The target is pyrimidine 5'-nucleotidase YjjG from Escherichia coli: MKWDWIFFDADETLFTFDSFTGLQRMFLDYSVTFTAEDFQDYQAVNKPLWVDYQNGAITSLQLQHGRFESWAERLNVEPGKLNEAFINAMAEICTPLPGAVSLLNAIRGNAKIGIITNGFSALQQVRLERTGLRDYFDLLVISEEVGVAKPNKKIFDYALEQAGNPDRSRVLMVGDTAESDILGGINAGLATCWLNAHHREQPEGIAPTWTVSSLHELEQLLCKH

The starting design is a 93-residue minibinder: MSFDDYLDEQDERAIEAAFREAVRLAQQGLSLEEAGIRAGREYGLRTSHFALMGQRIKKDILASLPEESQAEVEAEADELVENLVENGYRKKE

Backbone model:
Amino acid sequence: MKWDWIFFDADETLFTFDSFTGLQRMFLDYSVTFTAEDFQDYQAVNKPLWVDYQNGAITSLQLQHGRFESWAERLNVEPGKLNEAFINAMAEICTPLPGAVSLLNAIRGNAKIGIITNGFSALQQVRLERTGLRDYFDLLVISEEVGVAKPNKKIFDYALEQAGNPDRSRVLMVGDTAESDILGGINAGLATCWLNAHHREQPEGIAPTWTVSSLHELEQLLCKH
Amino acid sequence: MSFDDYLDEQDERAIEAAFREAVRLAQQGLSLEEAGIRAGREYGLRTSHFALMGQRIKKDILASLPEESQAEVEAEADELVENLVENGYRKKE
Repeated sequence: MKWDWIFFDADETLFTFDSFTGLQRMFLDYSVTFTAEDFQDYQAVNKPLWVDYQNGAITSLQLQHGRFESWAERLNVEPGKLNEAFINAMAEICTPLPGAVSLLNAIRGNAKIGIITNGFSALQQVRLERTGLRDYFDLLVISEEVGVAKPNKKIFDYALEQAGNPDRSRVLMVGDTAESDILGGINAGLATCWLNAHHREQPEGIAPTWTVSSLHELEQLLCKH
Repeated sequence: MSFDDYLDEQDERAIEAAFREAVRLAQQGLSLEEAGIRAGREYGLRTSHFALMGQRIKKDILASLPEESQAEVEAEADELVENLVENGYRKKE
């Protein structure tokens, strides 16, 4: 294994992330049938909040509660209660992506494994517990806890400091989102693997070291060298 | 992951392209469900994106019918959207 550390994004890299099904599951507990049209309305609120969070204009708490303010008022509950219920629903439906467990087993004992995620701390803790995968990870770096988000170089610098300042040429960043995972990894001096399972167009100016269409393909690449 | 919880411009283009391809395939004789699943997979749609593509297919169907007929078809169109979401994503593996 030519790598000392391999860092992964979490959502849609190691674990499924299906916010529509999660919202449907959560709202069912409040006797609400959450439709695709409701999801479009949710996304109109959610998208600007995520942009503001990743730009540092609002906190993670403001994002998490703000996206539920309208529904919380309609249902006469606190936004924080809806957010907590949503996170639990997401953890309940979450599964490892195809090839994730096999890949983690292939890396274990040959390189250290970390996560760098813009997701929320509460989801990460419950999800790792429910999947039983906690022990694979030597380091868990969460933007909410660090105070900056990918692609900001600072979260990658923080992760590498926590990892004992390894030689950056021997660190691989793996993720599905080119504009955060790959761009951030490149700017931090890391090798990068873009998980492009859905054949998305490669953004101008973002050139990953590797591009794979599945975690099985990544495992094959790691075994060949 | 920075953006899996919302749609960017590439996601919106993929949903639109998948919708247009699903209509084309249905015009060639595939069922709307088969057309939608095939088109959504071709353009890399996730579960939530299948829901949004399906909503566009539903709106297109209903817009082509007289108002008095729309209620009769709406339940079938809702079932179509649910089936696209359920079946489109599960065969990714």

The site on the target combines helices carrying aromatics (F20, F39, Y42, W50) with loops rich in charged residues (D9, D11, E12, D176, R200). All structures here, and all verdicts on binding, are computed rather than measured.

## Mutant 1: A51→F

Binder A51 is in helix 3, with unknown contacts because the starting design cannot be reliably placed on the target. In silico, A51→F should lower affinity. Placement stays uncertain, so contacts can't say why.

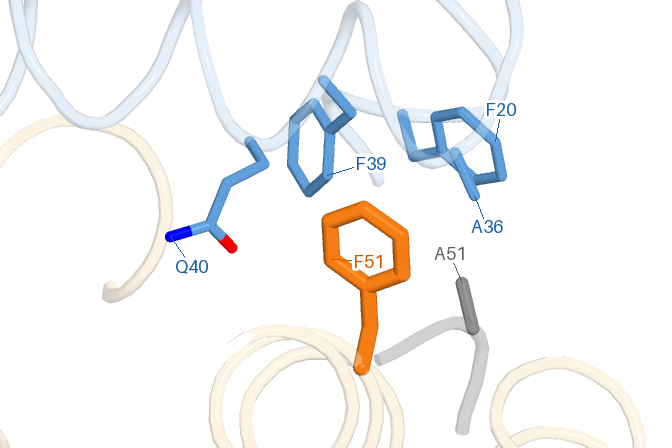
A51→F, with the old side chain gray, the new one orange, and target F20, A36, F39 and Q40 blue. These views use one predicted model apiece and draw its polar contacts as dashes; the text goes by what most predictions agree on, which may be fewer bonds.

## Mutant 2: S48→M

Binder S48, also in helix 3, likewise has no assignable partners. Variant S48→M behaves in the model as roughly equivalent to the start. It still has no dependable binding mode, and serine stays.

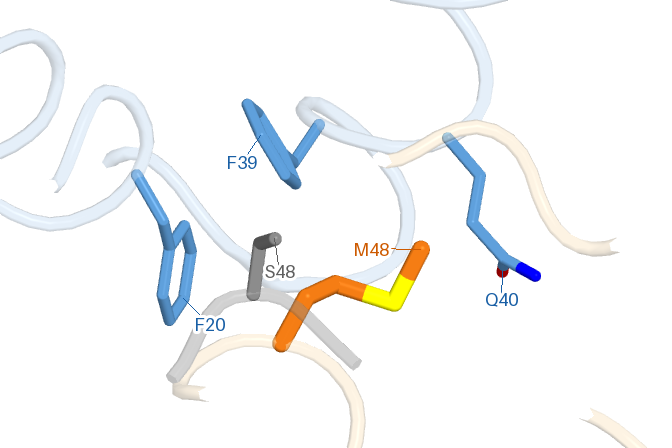
S48→M with target F20, F39 and Q40.

## Mutant 3: K92→Y

Binder K92 lies in the C-terminal loop, its contacts also unknown. After K92→Y, predicted affinity is lower. There is no trustworthy complex to explain this, and the swap is dropped.

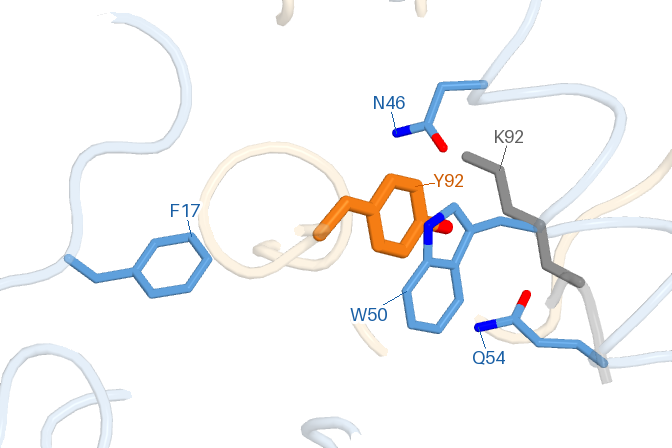
K92→Y with target F17, N46, W50 and Q54, the old binder overlaid on the new pose.

## Mutant 4: Y6→R

Binder Y6 is in the N-terminal loop, again without defined partners. The way I see it, Y6→R is a large predicted gain for binding. The binder now takes a credible pose, with R6 against target W50. Arginine pairs well with aromatic rings, so a cation–π interaction may help anchor the loop. This becomes the best design so far.

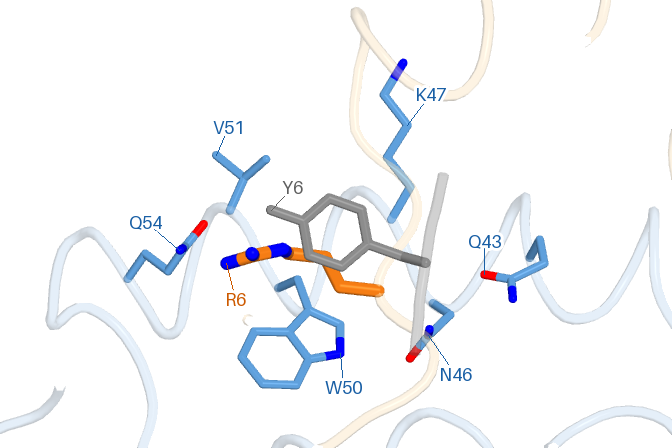
Y6→R with target residues including K47, W50 and Q54.

## Mutant 5: Q55→E

Binder Q55, in helix 3, rests against target A36 and E37. The Q55→E variant is predicted to bind about as well, and isn't kept. Glutamate retains both contacts but brings its charge near target E37. As the pose shifts, binder S2 gains hydrogen bonds to target Q54, while binder D5 loses those to target Q43 and N46. These changes may cancel out.

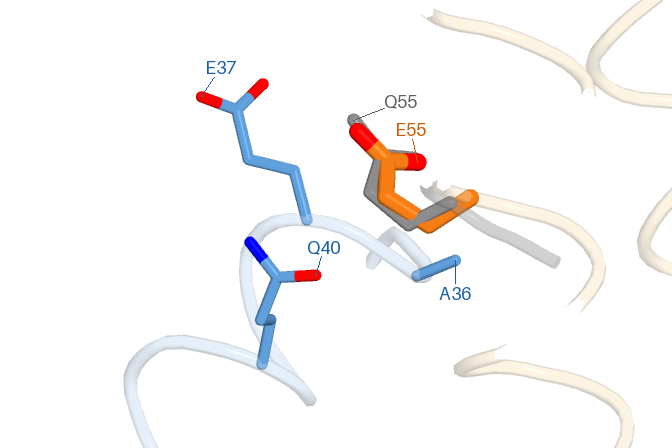
Q55→E with target A36, E37 and Q40.

## Mutant 6: D4→R

Binder D4, in the N-terminal loop, contacts target W50. The D4→R mutant is expected to bind far less avidly than the best design so far. The defined pose disappears. Reversing the charge may upset the loop, so proximity to target W50 seems insufficient reason to use arginine.

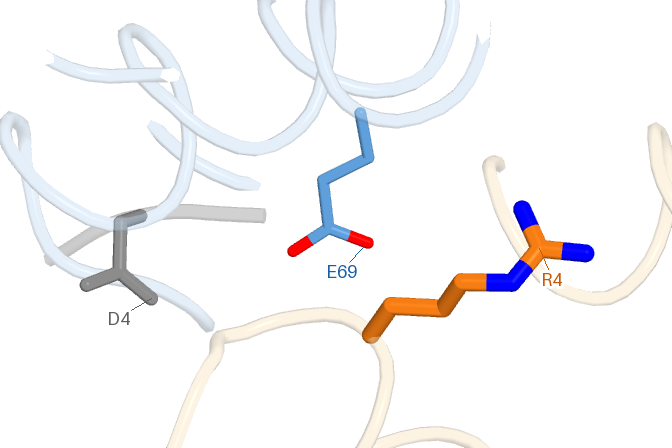
D4→R with target E69, the old binder overlaid on the new pose.

## Mutant 7: G44→N

Binder G44, in the loop between helices 2 and 3, hydrogen-bonds through its backbone to target R200. In silico, G44→N should lower affinity. Asparagine lies against target H198 and H199, its backbone now bonding to H198. The pose shifts, and although binder M1 and S2 gain contacts, binder D5 loses hydrogen bonds to target Y42, Q43 and N46. That distant cost may outweigh the gains.

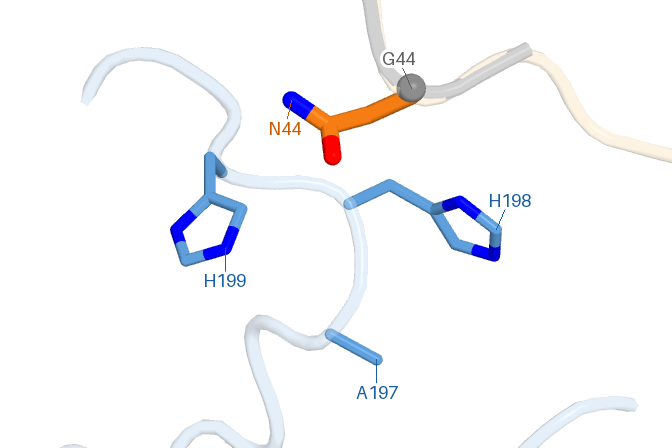
G44→N with target A197, H198 and H199, the old binder overlaid on the new pose.

## Mutant 8: G44→E

The same glycine, with its backbone bond to target R200, now becomes glutamate. Variant G44→E behaves as a severely compromised binder in the model, with no reliable placement. Since both replacements hurt, I suspect this turn needs glycine's small size or backbone freedom.

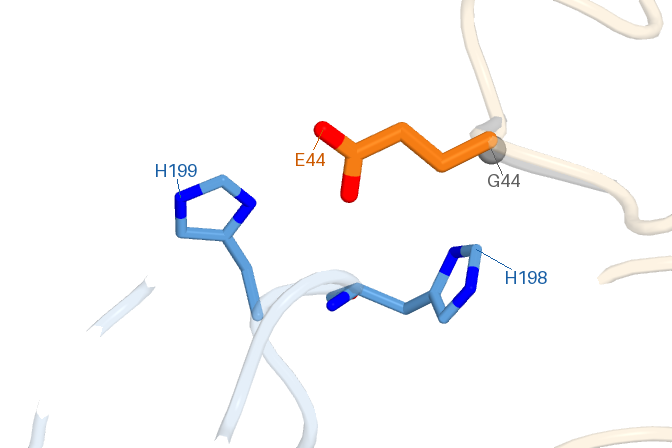
G44→E with target H198 and H199, the old binder overlaid on the new pose.

## Mutant 9: S48→Y

In the best design so far, binder S48 hydrogen-bonds to target S19 and touches target F20 and F39. After S48→Y, computed affinity is about the same, so serine stays. In a different pose, tyrosine meets both phenylalanines and target A36 but lacks the hydrogen bond. Extra nonpolar contact may compensate for it.

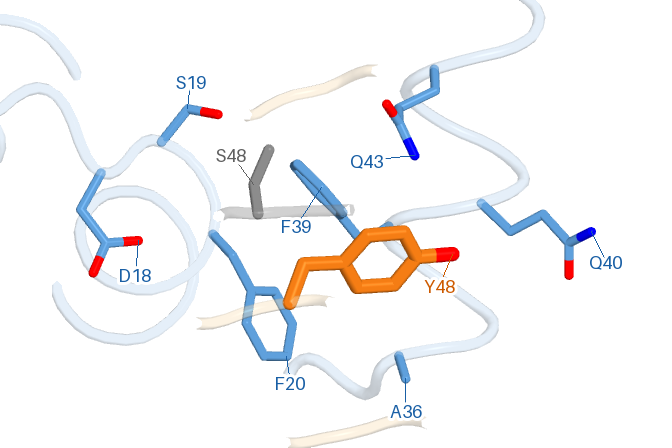
S48→Y with target residues including S19, F20, A36 and F39.

## Mutant 10: R41→H

Binder R41, in helix 2, only grazes target H198. The R41→H variant is predicted to bind worse. Histidine makes no lasting target contact, and binder T47 leaves target D18, though binder M1 picks up target F17, F86 and M90. These mixed changes don't clearly explain the loss.

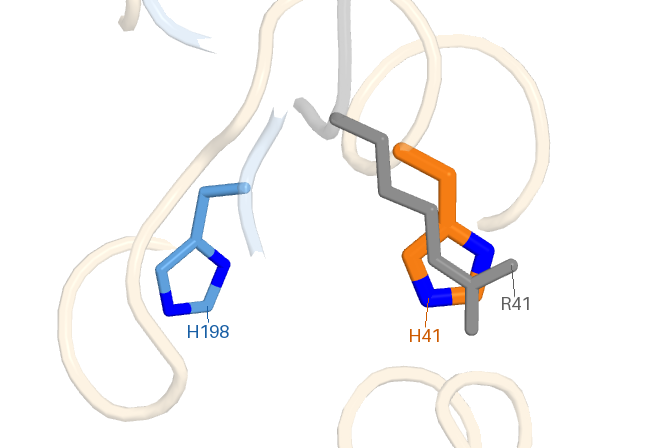
R41→H with target H198.

## Mutant 11: Y89→Q

Binder Y89, in the C-terminal loop, leans on target E12 and H198. I read Y89→Q as a predicted loss for binding. Glutamine holds neither partner, and the pose shifts, giving the binder's N-terminus new contacts but costing binder D5 hydrogen bonds to target Y42 and N46. The broad aromatic ring probably helps brace the binder.

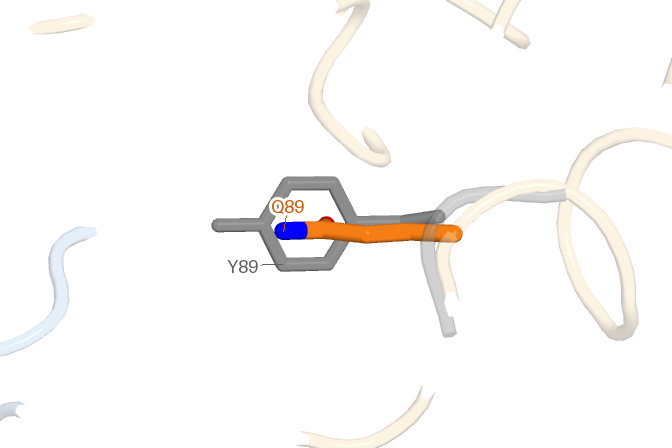
Y89→Q, the old binder overlaid on the new pose, with no target residue near enough to draw.

## Mutant 12: V85→R

Binder V85, in helix 4, sits against target F20. The V85→R mutant is expected to bind far less avidly than the best design so far. No convincing pose remains. A long, charged side chain probably fits poorly where compact valine made a hydrophobic contact.

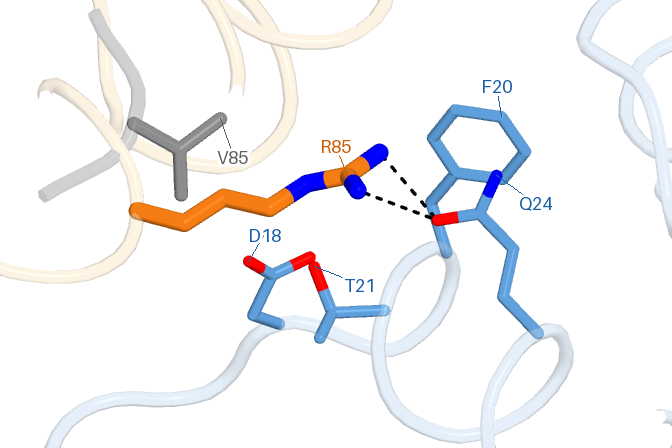
V85→R with target D18, F20, T21 and Q24, the old binder overlaid on the new pose.

## Mutant 13: D5→Y

Binder D5, in the N-terminal loop, forms a salt bridge with target R67 and hydrogen bonds with target Y42 and N46, while its backbone bonds to target Q43 and N46. In silico, D5→Y should lower affinity sharply. The binder can no longer be placed with confidence, likely because bulky, neutral tyrosine cannot reproduce the network around a short carboxylate.

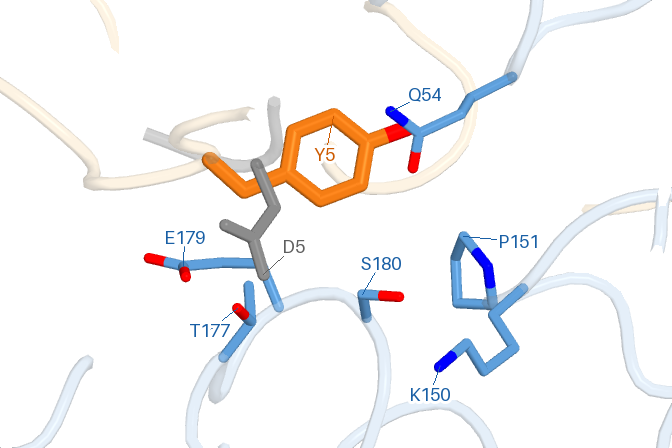
D5→Y with target residues including Q54, K150 and T177, the old binder overlaid on the new pose.

## Mutant 14: L7→V

Binder L7, in the same loop, touches target Q43. Variant L7→V behaves in the model much like the best design so far, and isn't kept. Valine preserves that contact and adds a backbone hydrogen bond to Q43. In the shifted pose, binder S2 gains backbone bonds to target D11 and T117, while losses include binder R46's salt bridge to target D176. It looks like an even trade.

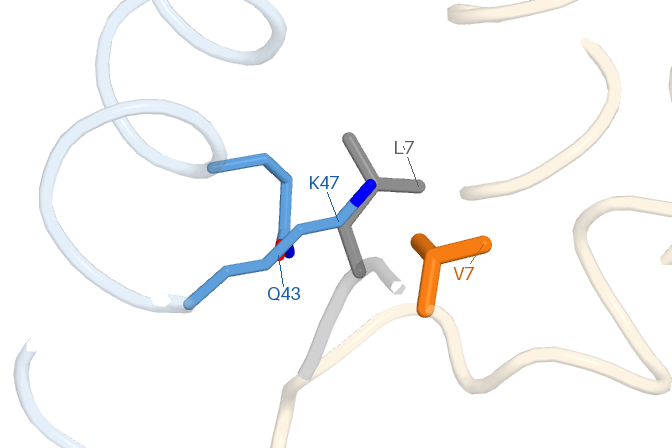
L7→V with target Q43 and K47.

## Mutant 15: F3→S

Binder F3, also in the N-terminal loop, nestles against target W50 and F120. After F3→S, predicted affinity is much higher. Serine touches target D11 instead, and binder G44 loses its bond to target R200. The contacts alone don't explain so large a gain, but a polar residue may suit this acidic pocket better than a bulky hydrophobic ring. The swap is carried forward with Y6→R.

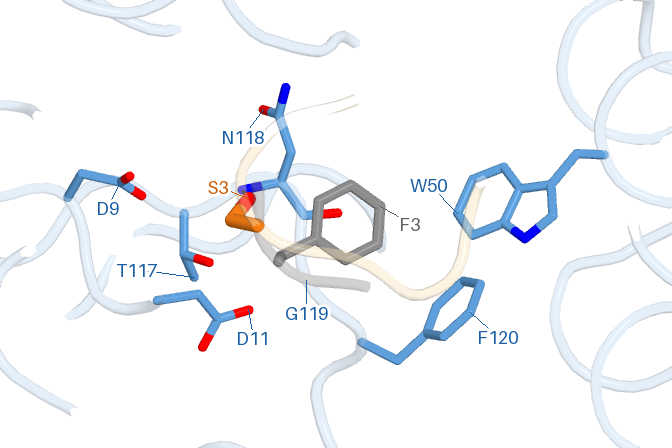
F3→S with target residues including D11, W50 and F120.

## Mutant 16: S3→E

The new binder S3 contacts target D11. As I see it, S3→E is a predicted gain for binding, and it is kept. Glutamate lies along target W50 and T177 and hydrogen-bonds to target S180. The pose shifts, settling binder M1 against target W50, L63 and Q64, although some contacts go, including binder R46's hydrogen bond to target T177. Glutamate may help by staying polar while reaching farther than serine.

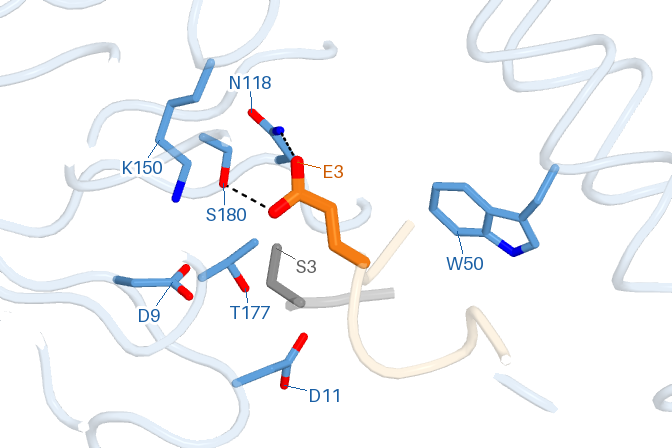
S3→E with target residues including D11, W50, T177 and S180.

## What the target wants

The best design overall carries Y6→R and F3→E, and is predicted to bind far better than the start, with a confidently modelled interface: MSEDDRLDEQDERAIEAAFREAVRLAQQGLSLEEAGIRAGREYGLRTSHFALMGQRIKKDILASLPEESQAEVEAEADELVENLVENGYRKKE

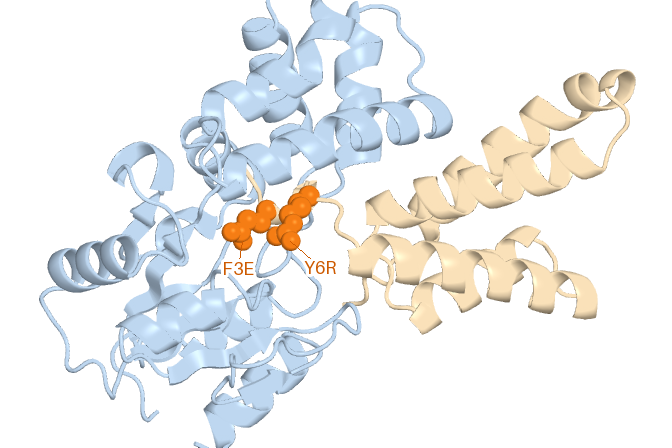
The final complex, with the target pale blue, the binder pale orange and side chains that differ from the start as orange spheres.

The predictions favor a largely polar N-terminal loop gathered around target W50. That means arginine at binder position 6 against the ring, a polar residue at 3 (glutamate does best of those tried), and aspartate at 5 to engage target Y42, N46 and R67. Binder D4 is much preferred to arginine, though it ends up near the like charges of target D9 and D176.

Elsewhere, the models favor compact side chains at binder 48, 51 and 85 over target F20 and F39, although 48 tolerates larger ones. They also favor glycine at 44 and tyrosine at 89, both contacting target H198, and arginine over histidine at 41. Salt bridges join binder D8 and D11 to target R200, binder E12 to target K47, and binder R46 to target D176, but no swap tests them directly. Binder positions 7 and 55 accept conservative swaps without predicted benefit.

On these predictions, the main things to avoid in the binder are phenylalanine at 3 or 51, tyrosine at 5 or 92, arginine at 4 or 85, a side chain at 44, and loss of the ring at 89.